The target is a helix-turn-helix domain-containing protein from Actinomycetes.

Target sequence: MKAESRRAALTREELLALPAVIDLQTAARAFGMGRTKAYDLARAGEFPCRVLRINNIYHVPTAELLRVLGVSEDSTDPVDDGPER

Starting nanobody, numbered sequentially along the chain: QVQLVQSGGGLVQAGGSLRLSCAASVRDADIFNMGWYRQAPGKQRELVADIGSVVGPYYADSGKGRFTISRDNAKNTVYLQMNRLKPEDTAVYYCHARYIYKGAYEAWGQGTQVTVSS

All structures and binding outcomes described here are computational predictions, and none has been measured.

The variant F32→I/A104→I is predicted to destabilize the complex severely. In the parent, initially the starting nanobody, F32 of CDR1 rests against the target's helical residues F31, V68 and L69, while A104 of CDR3 lies against target P48. The variant cannot be placed reliably on the target. Isoleucine may cover the hydrophobic patch less well than a flat ring, or it may crowd the proline, and the paired substitutions leave both possibilities open.

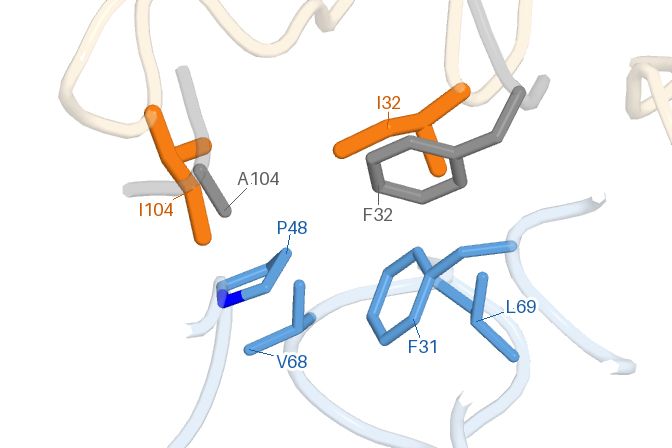
F32→I/A104→I with target F31, P48, V68 and L69, showing old side chains in gray, new ones in orange and target residues in blue. Only one of the repeated predictions is pictured each time, with dashes for its possible hydrogen bonds; the text counts only contacts that most of the models share.

With G103→L/A104→V, the modelled interaction gets weaker. The parent's G103 forms a backbone-to-backbone hydrogen bond with target E46, next to the contact between binder A104 and target P48. The variant has no dependable binding geometry. Both substitutions add bulk where CDR3 runs close to a target loop, which may keep the backbones apart.

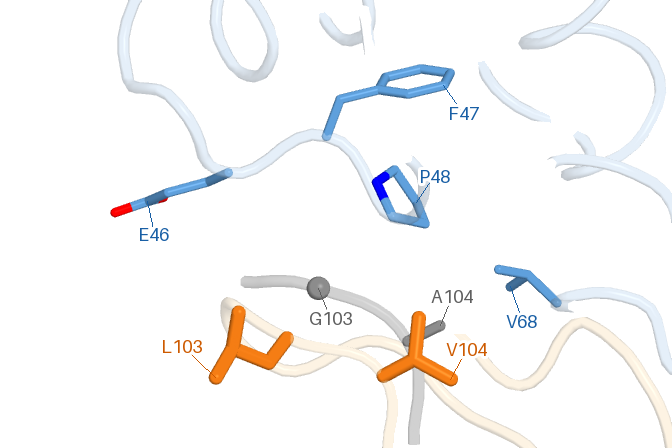
G103→L/A104→V beside target E46, F47, P48 and V68.

V54→T/I100→L is predicted to impair binding. In the parent's CDR2, V54 both packs against target L10 and hydrogen-bonds to it through the backbone, and in CDR3, I100 touches target F31 and P48. The variant's position is uncertain. Threonine brings a hydroxyl into a nonpolar contact and leucine moves a branch point, so either could disturb a close fit.

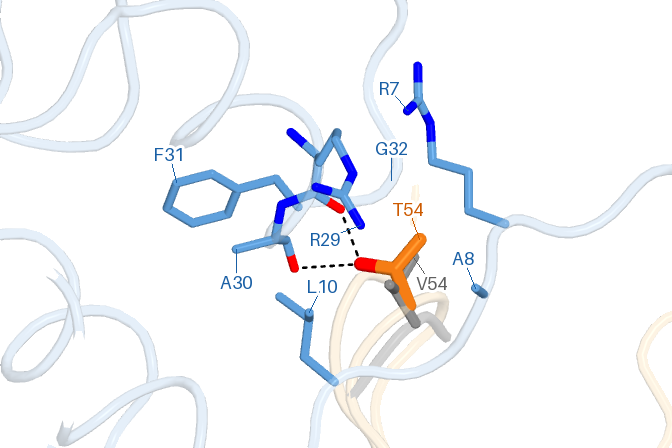
V54→T among target residues including L10, A30 and F31.

For D30→Q/V55→A, the prediction is a much less stable complex. The parent's D30, in CDR1, makes a salt bridge with target K37, and its V55, in CDR2, meets target L15. Glutamine removes the charge and alanine shortens the hydrophobic side chain. No convincing pose emerges, and this variant alone cannot show which loss matters more.

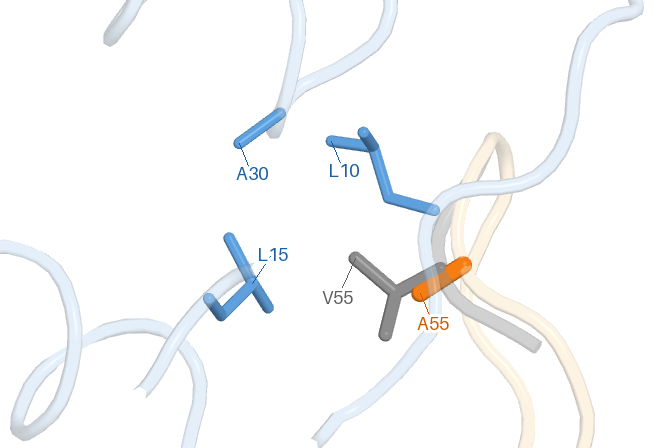
V55→A laid onto the parent's pose, with target L10, L15 and A30.

F32→L/E106→K is expected to impair binding greatly. The parent's F32 sits on target F31, V68 and L69, whereas its E106, in CDR3, only grazes target P78 and V79. The variant does not settle into a defined position. Losing the ring at a substantial contact seems the likelier cause, though the charge reversal could contribute.

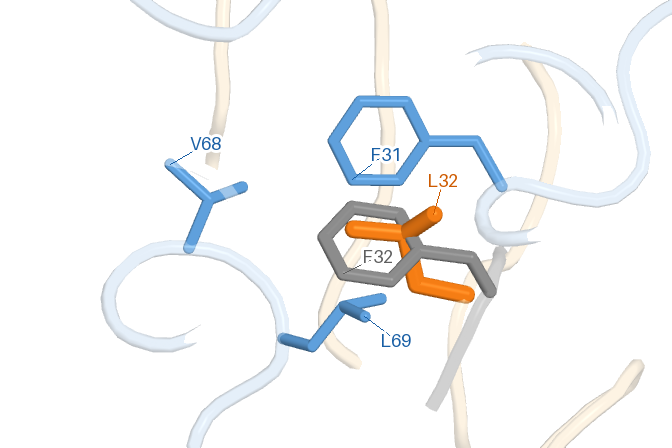
F32→L against target F31, V68 and L69.

D30→G/Y58→H leaves predicted binding about the same, and the parent is retained. Glycine gives up the salt bridge with target K37 and makes no stable contact in its place. At binder position 58 in CDR2, histidine lies against target R12 as tyrosine does. The salt bridge therefore looks dispensable, at least in this combination, which casts more suspicion on V55→A in the earlier pair.

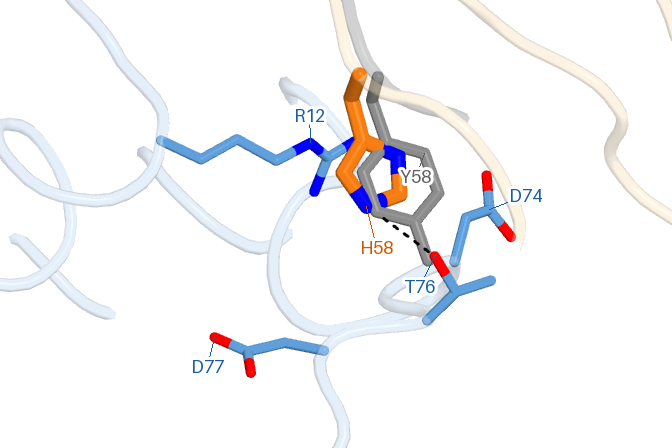
Y58→H with target R12, D74, T76 and D77.

The modelled interaction becomes far weaker with F32→L/K102→Y. In the parent, F32 covers the target's F31, V68 and L69, and K102 of CDR3 lies along target E46. Neither new side chain can be assigned contacts with confidence. Tyrosine removes a positive charge beside an acidic residue, but the recurrence of large losses whenever F32 is replaced suggests that its ring matters.

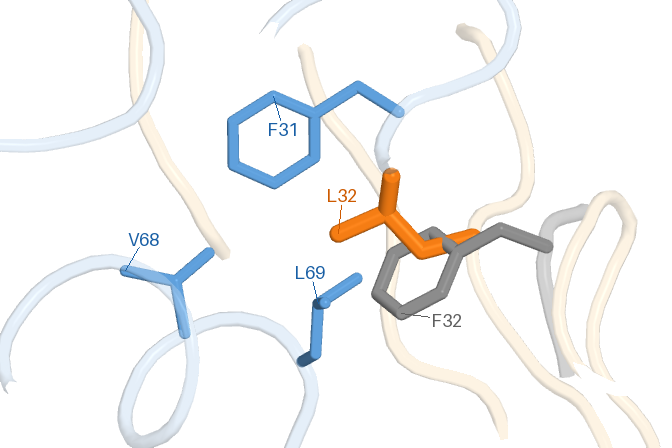
F32→L beside the target's F31, V68 and L69.

I100→W/E106→H is predicted to destabilize the complex. The parent's I100 fits against target F31 and P48, and its E106 skims target P78 and V79. The variant yields no trustworthy arrangement. Tryptophan may be too large for the space that isoleucine occupies, although the effect of the histidine cannot be separated from it.

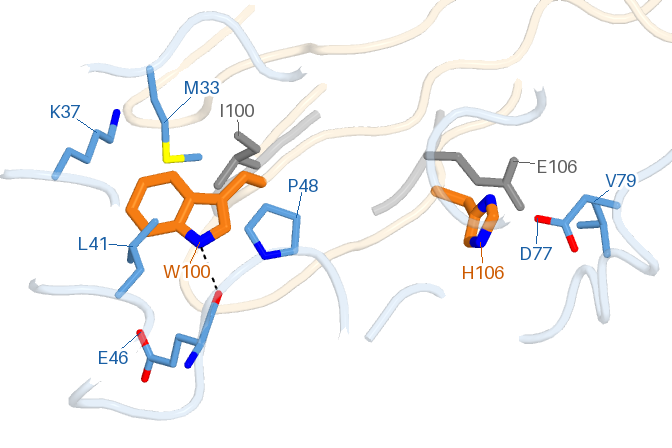
I100→W/E106→H with target residues including M33, L41, P48 and V79.

G56→A is predicted to improve binding. The parent's G56, in CDR2, forms a backbone hydrogen bond with target L10. Alanine preserves that bond and adds packing against target T11. Because this is a single substitution, the gain belongs to it: the methyl group probably fills a little unused space, and may also steady the loop by limiting its flexibility. This variant becomes the parent.

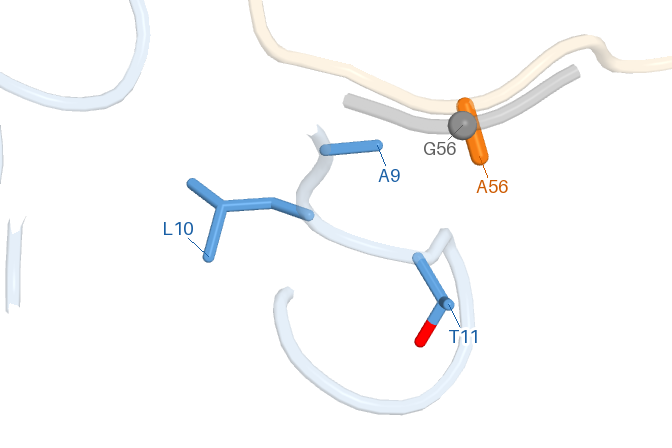
G56→A alongside target A9, L10 and T11.

Y58→N makes no appreciable difference to the modelled interaction. The binder's tyrosine packs against target R12, whereas asparagine hydrogen-bonds to it. Arginine offers both a surface to lie against and hydrogen-bond donors, so one kind of contact apparently compensates for the other. The parent keeps Y58.

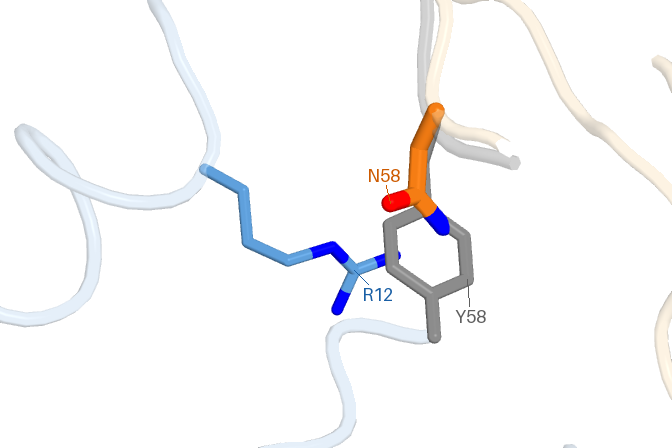
Y58→N next to target R12.

N33→E is predicted to destabilize the complex substantially. The parent's N33, in CDR1, makes only glancing contact with target L69, yet with glutamate the binder has no reliable placement. So light a contact does not explain the size of the loss. One possibility is that a longer, charged side chain is costly at the edge of the hydrophobic patch engaged by binder F32.

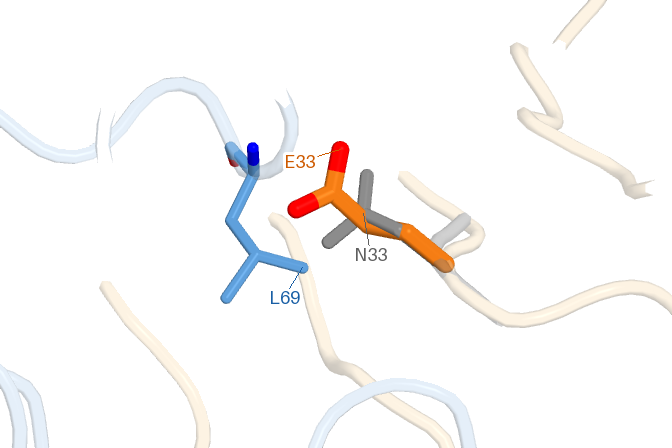
N33→E near target L69.

With S53→Y/G103→F, predicted binding falls sharply. The parent's S53, in CDR2, brushes target F31 and G32, while its G103 pairs with the backbone of target E46. How the variant would bind is unresolved. Each substitution puts an aromatic ring where the parent has little or no side chain, so crowding at either site is plausible.

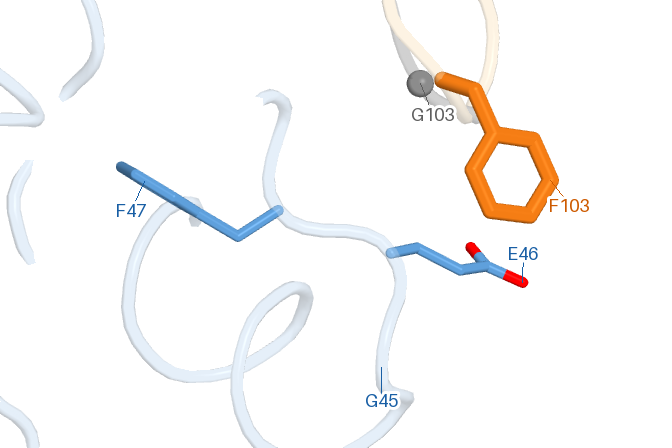
G103→F beside target G45, E46 and F47.

F32→I/R98→K makes the modelled interaction much weaker. In the parent, F32 engages target F31, V68 and L69, and R98 of CDR3 lightly touches the target from R67 to G70. The variant again lacks a well-defined pose. Lysine preserves the charge at position 98, so the missing aromatic ring is the more obvious suspect.

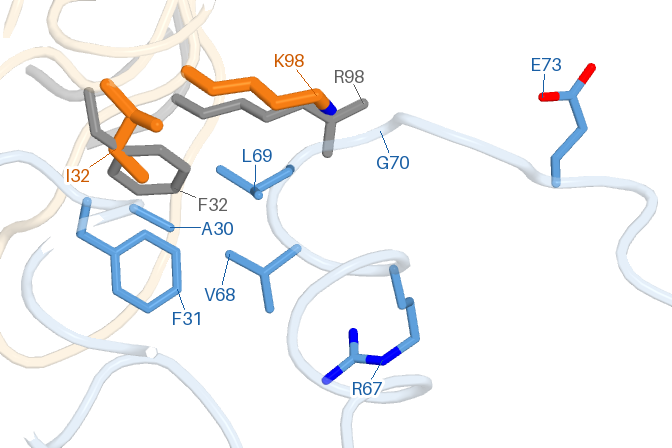
F32→I/R98→K with target residues including F31, R67, V68, L69 and G70.

Y58→F/R98→K is predicted to stabilize the complex. Binder F58 retains the packing against target R12 without the tyrosine hydroxyl. Binder K98 replaces arginine's light touch with a hydrogen bond to the backbone of target V68, near the end of a helix, where exposed carbonyls suit a positive amino group. That bond is a plausible source of the gain, although neither substitution is tested alone. The result also points to F32→I as the problem in the preceding variant. Both substitutions join A56 in the new parent.

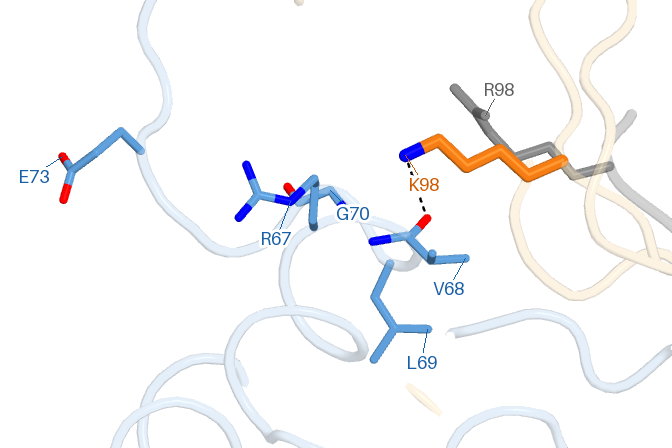
R98→K with target R67, V68, L69, G70 and E73.

The modelled interaction gets stronger with Y105→N/E106→S. Neither of these CDR3 positions holds a steady contact with the target in the current parent or in the variant. Elsewhere, binder I100 loses its packing against target F31 while staying on P48. The contacts do not account for the improvement, which might reflect a change in loop conformation or the removal of a negative charge. Both substitutions are carried forward into the parent.

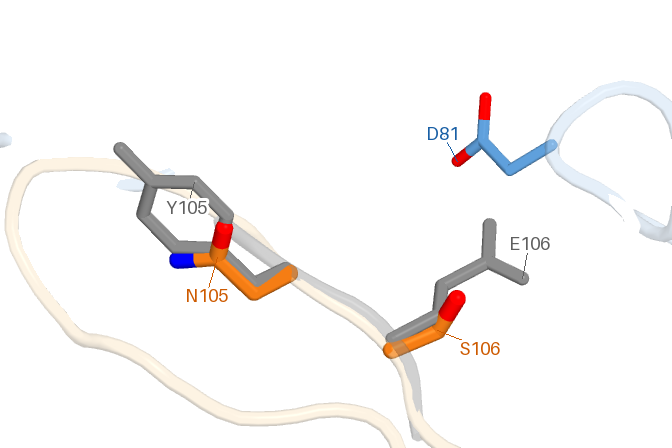
Y105→N/E106→S with target D81.

H96→Q/I100→R is predicted to impair binding severely. Binder position 96, at the base of CDR3, has no lasting target contact with either side chain. Arginine at 100 keeps isoleucine's contact with target P48 and also reaches L41, but brings its positive charge close to target K37. The binder shifts, and its K98 loses the hydrogen bond to the backbone of target V68. Charge repulsion probably outweighs the added packing, though an indirect effect of Q96 remains possible.

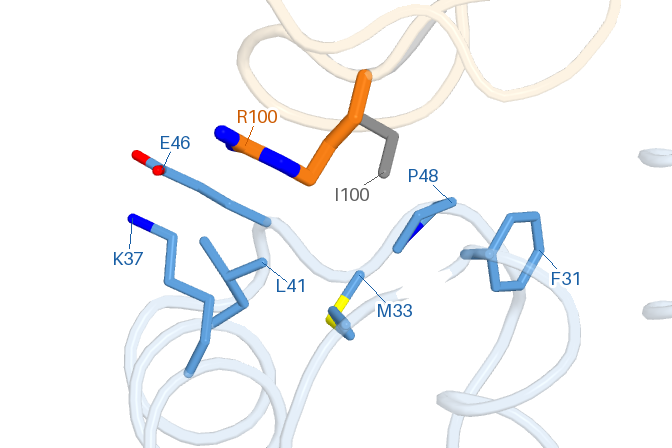
I100→R among target residues including K37, L41 and P48.

For S53→E/I100→K, the complex is predicted to be far less stable. In the current parent, S53 hydrogen-bonds to the backbone of target F31, and I100 rests on target P48. The variant has no credible pose. A charged glutamate is poorly suited to replacing a small hydroxyl at a close backbone contact, and lysine could meet the same repulsion from target K37 proposed for arginine. Either substitution may be responsible.

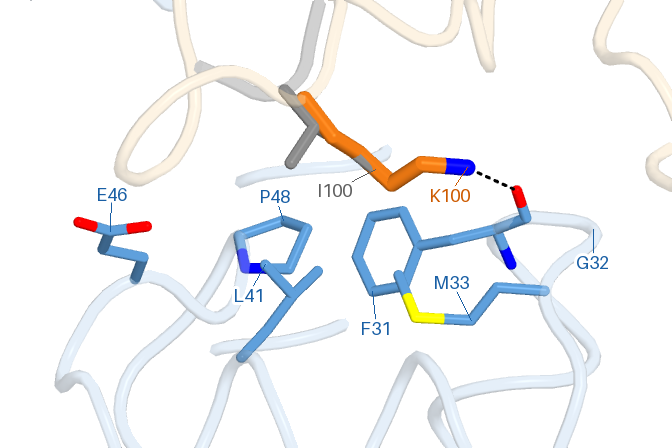
I100→K with target residues including F31, M33, L41 and P48.

F32→L/F58→L greatly weakens the modelled interaction. The parent's F32 lies on target F31, V68 and L69, and its F58 on target R12. With both rings removed, the binder cannot be positioned with confidence. Position 58 has already accepted histidine and asparagine, whereas every replacement of F32 accompanies a large loss, making F32→L the likelier cause.

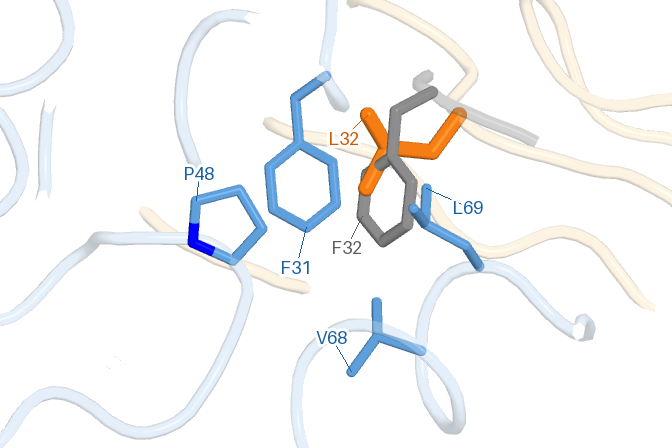
F32→L with target F31, P48, V68 and L69.

The best design overall carries G56→A/Y58→F/R98→K/Y105→N/E106→S. It is predicted to bind far better than the starting nanobody, and its interface is modelled with confidence.

Final sequence: QVQLVQSGGGLVQAGGSLRLSCAASVRDADIFNMGWYRQAPGKQRELVADIGSVVAPFYADSGKGRFTISRDNAKNTVYLQMNRLKPEDTAVYYCHAKYIYKGANSAWGQGTQVTVSS

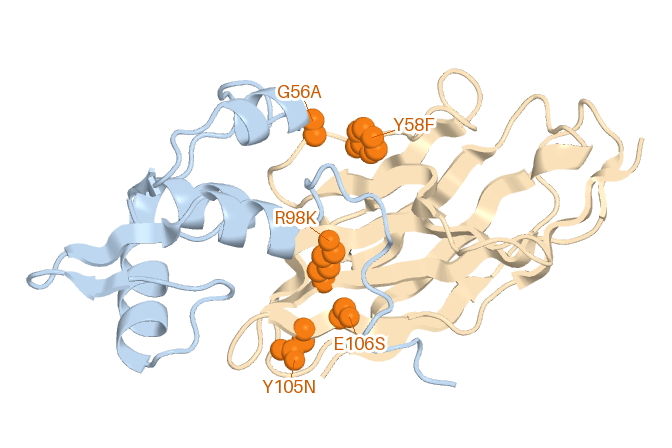
The whole final complex, with the target in pale blue, the binder in pale orange and side chains that differ from the start as orange spheres.

For this target, the predictions favor an aromatic side chain, phenylalanine, at binder position 32, covering target F31, V68 and L69. Leucine and isoleucine consistently fare badly there, though always alongside another substitution. Lysine at binder 98 complements this contact, hydrogen-bonding to the backbones of target V68 and L69 in the final model.

In CDR2, the favored side chains are compact. S53 bonds to the backbone of target F31, V54 and A56 pair with the backbone of target L10, V55 packs against target L10 and L15, and the A56 methyl meets target T11. Binder position 58 is more permissive, since target R12 accepts either a ring or a hydrogen-bonding partner.

In CDR3, the predictions favor I100 and a small A104 against target P48, with K102 alongside target E46 and G103 bonded to its backbone. The small polar pair N105 and S106 is preferred for reasons the contacts leave unexplained. The salt bridge from binder D30 to target K37 appears optional, and framework residues R45 and W108 touch target V79 and P83 but remain untested.

The modelled outcomes argue against glutamate at binder 33 and, less directly because the substitutions come in pairs, against shortening V55, enlarging residues 53, 103 or 104, or replacing I100, especially with a positive charge that could approach target K37.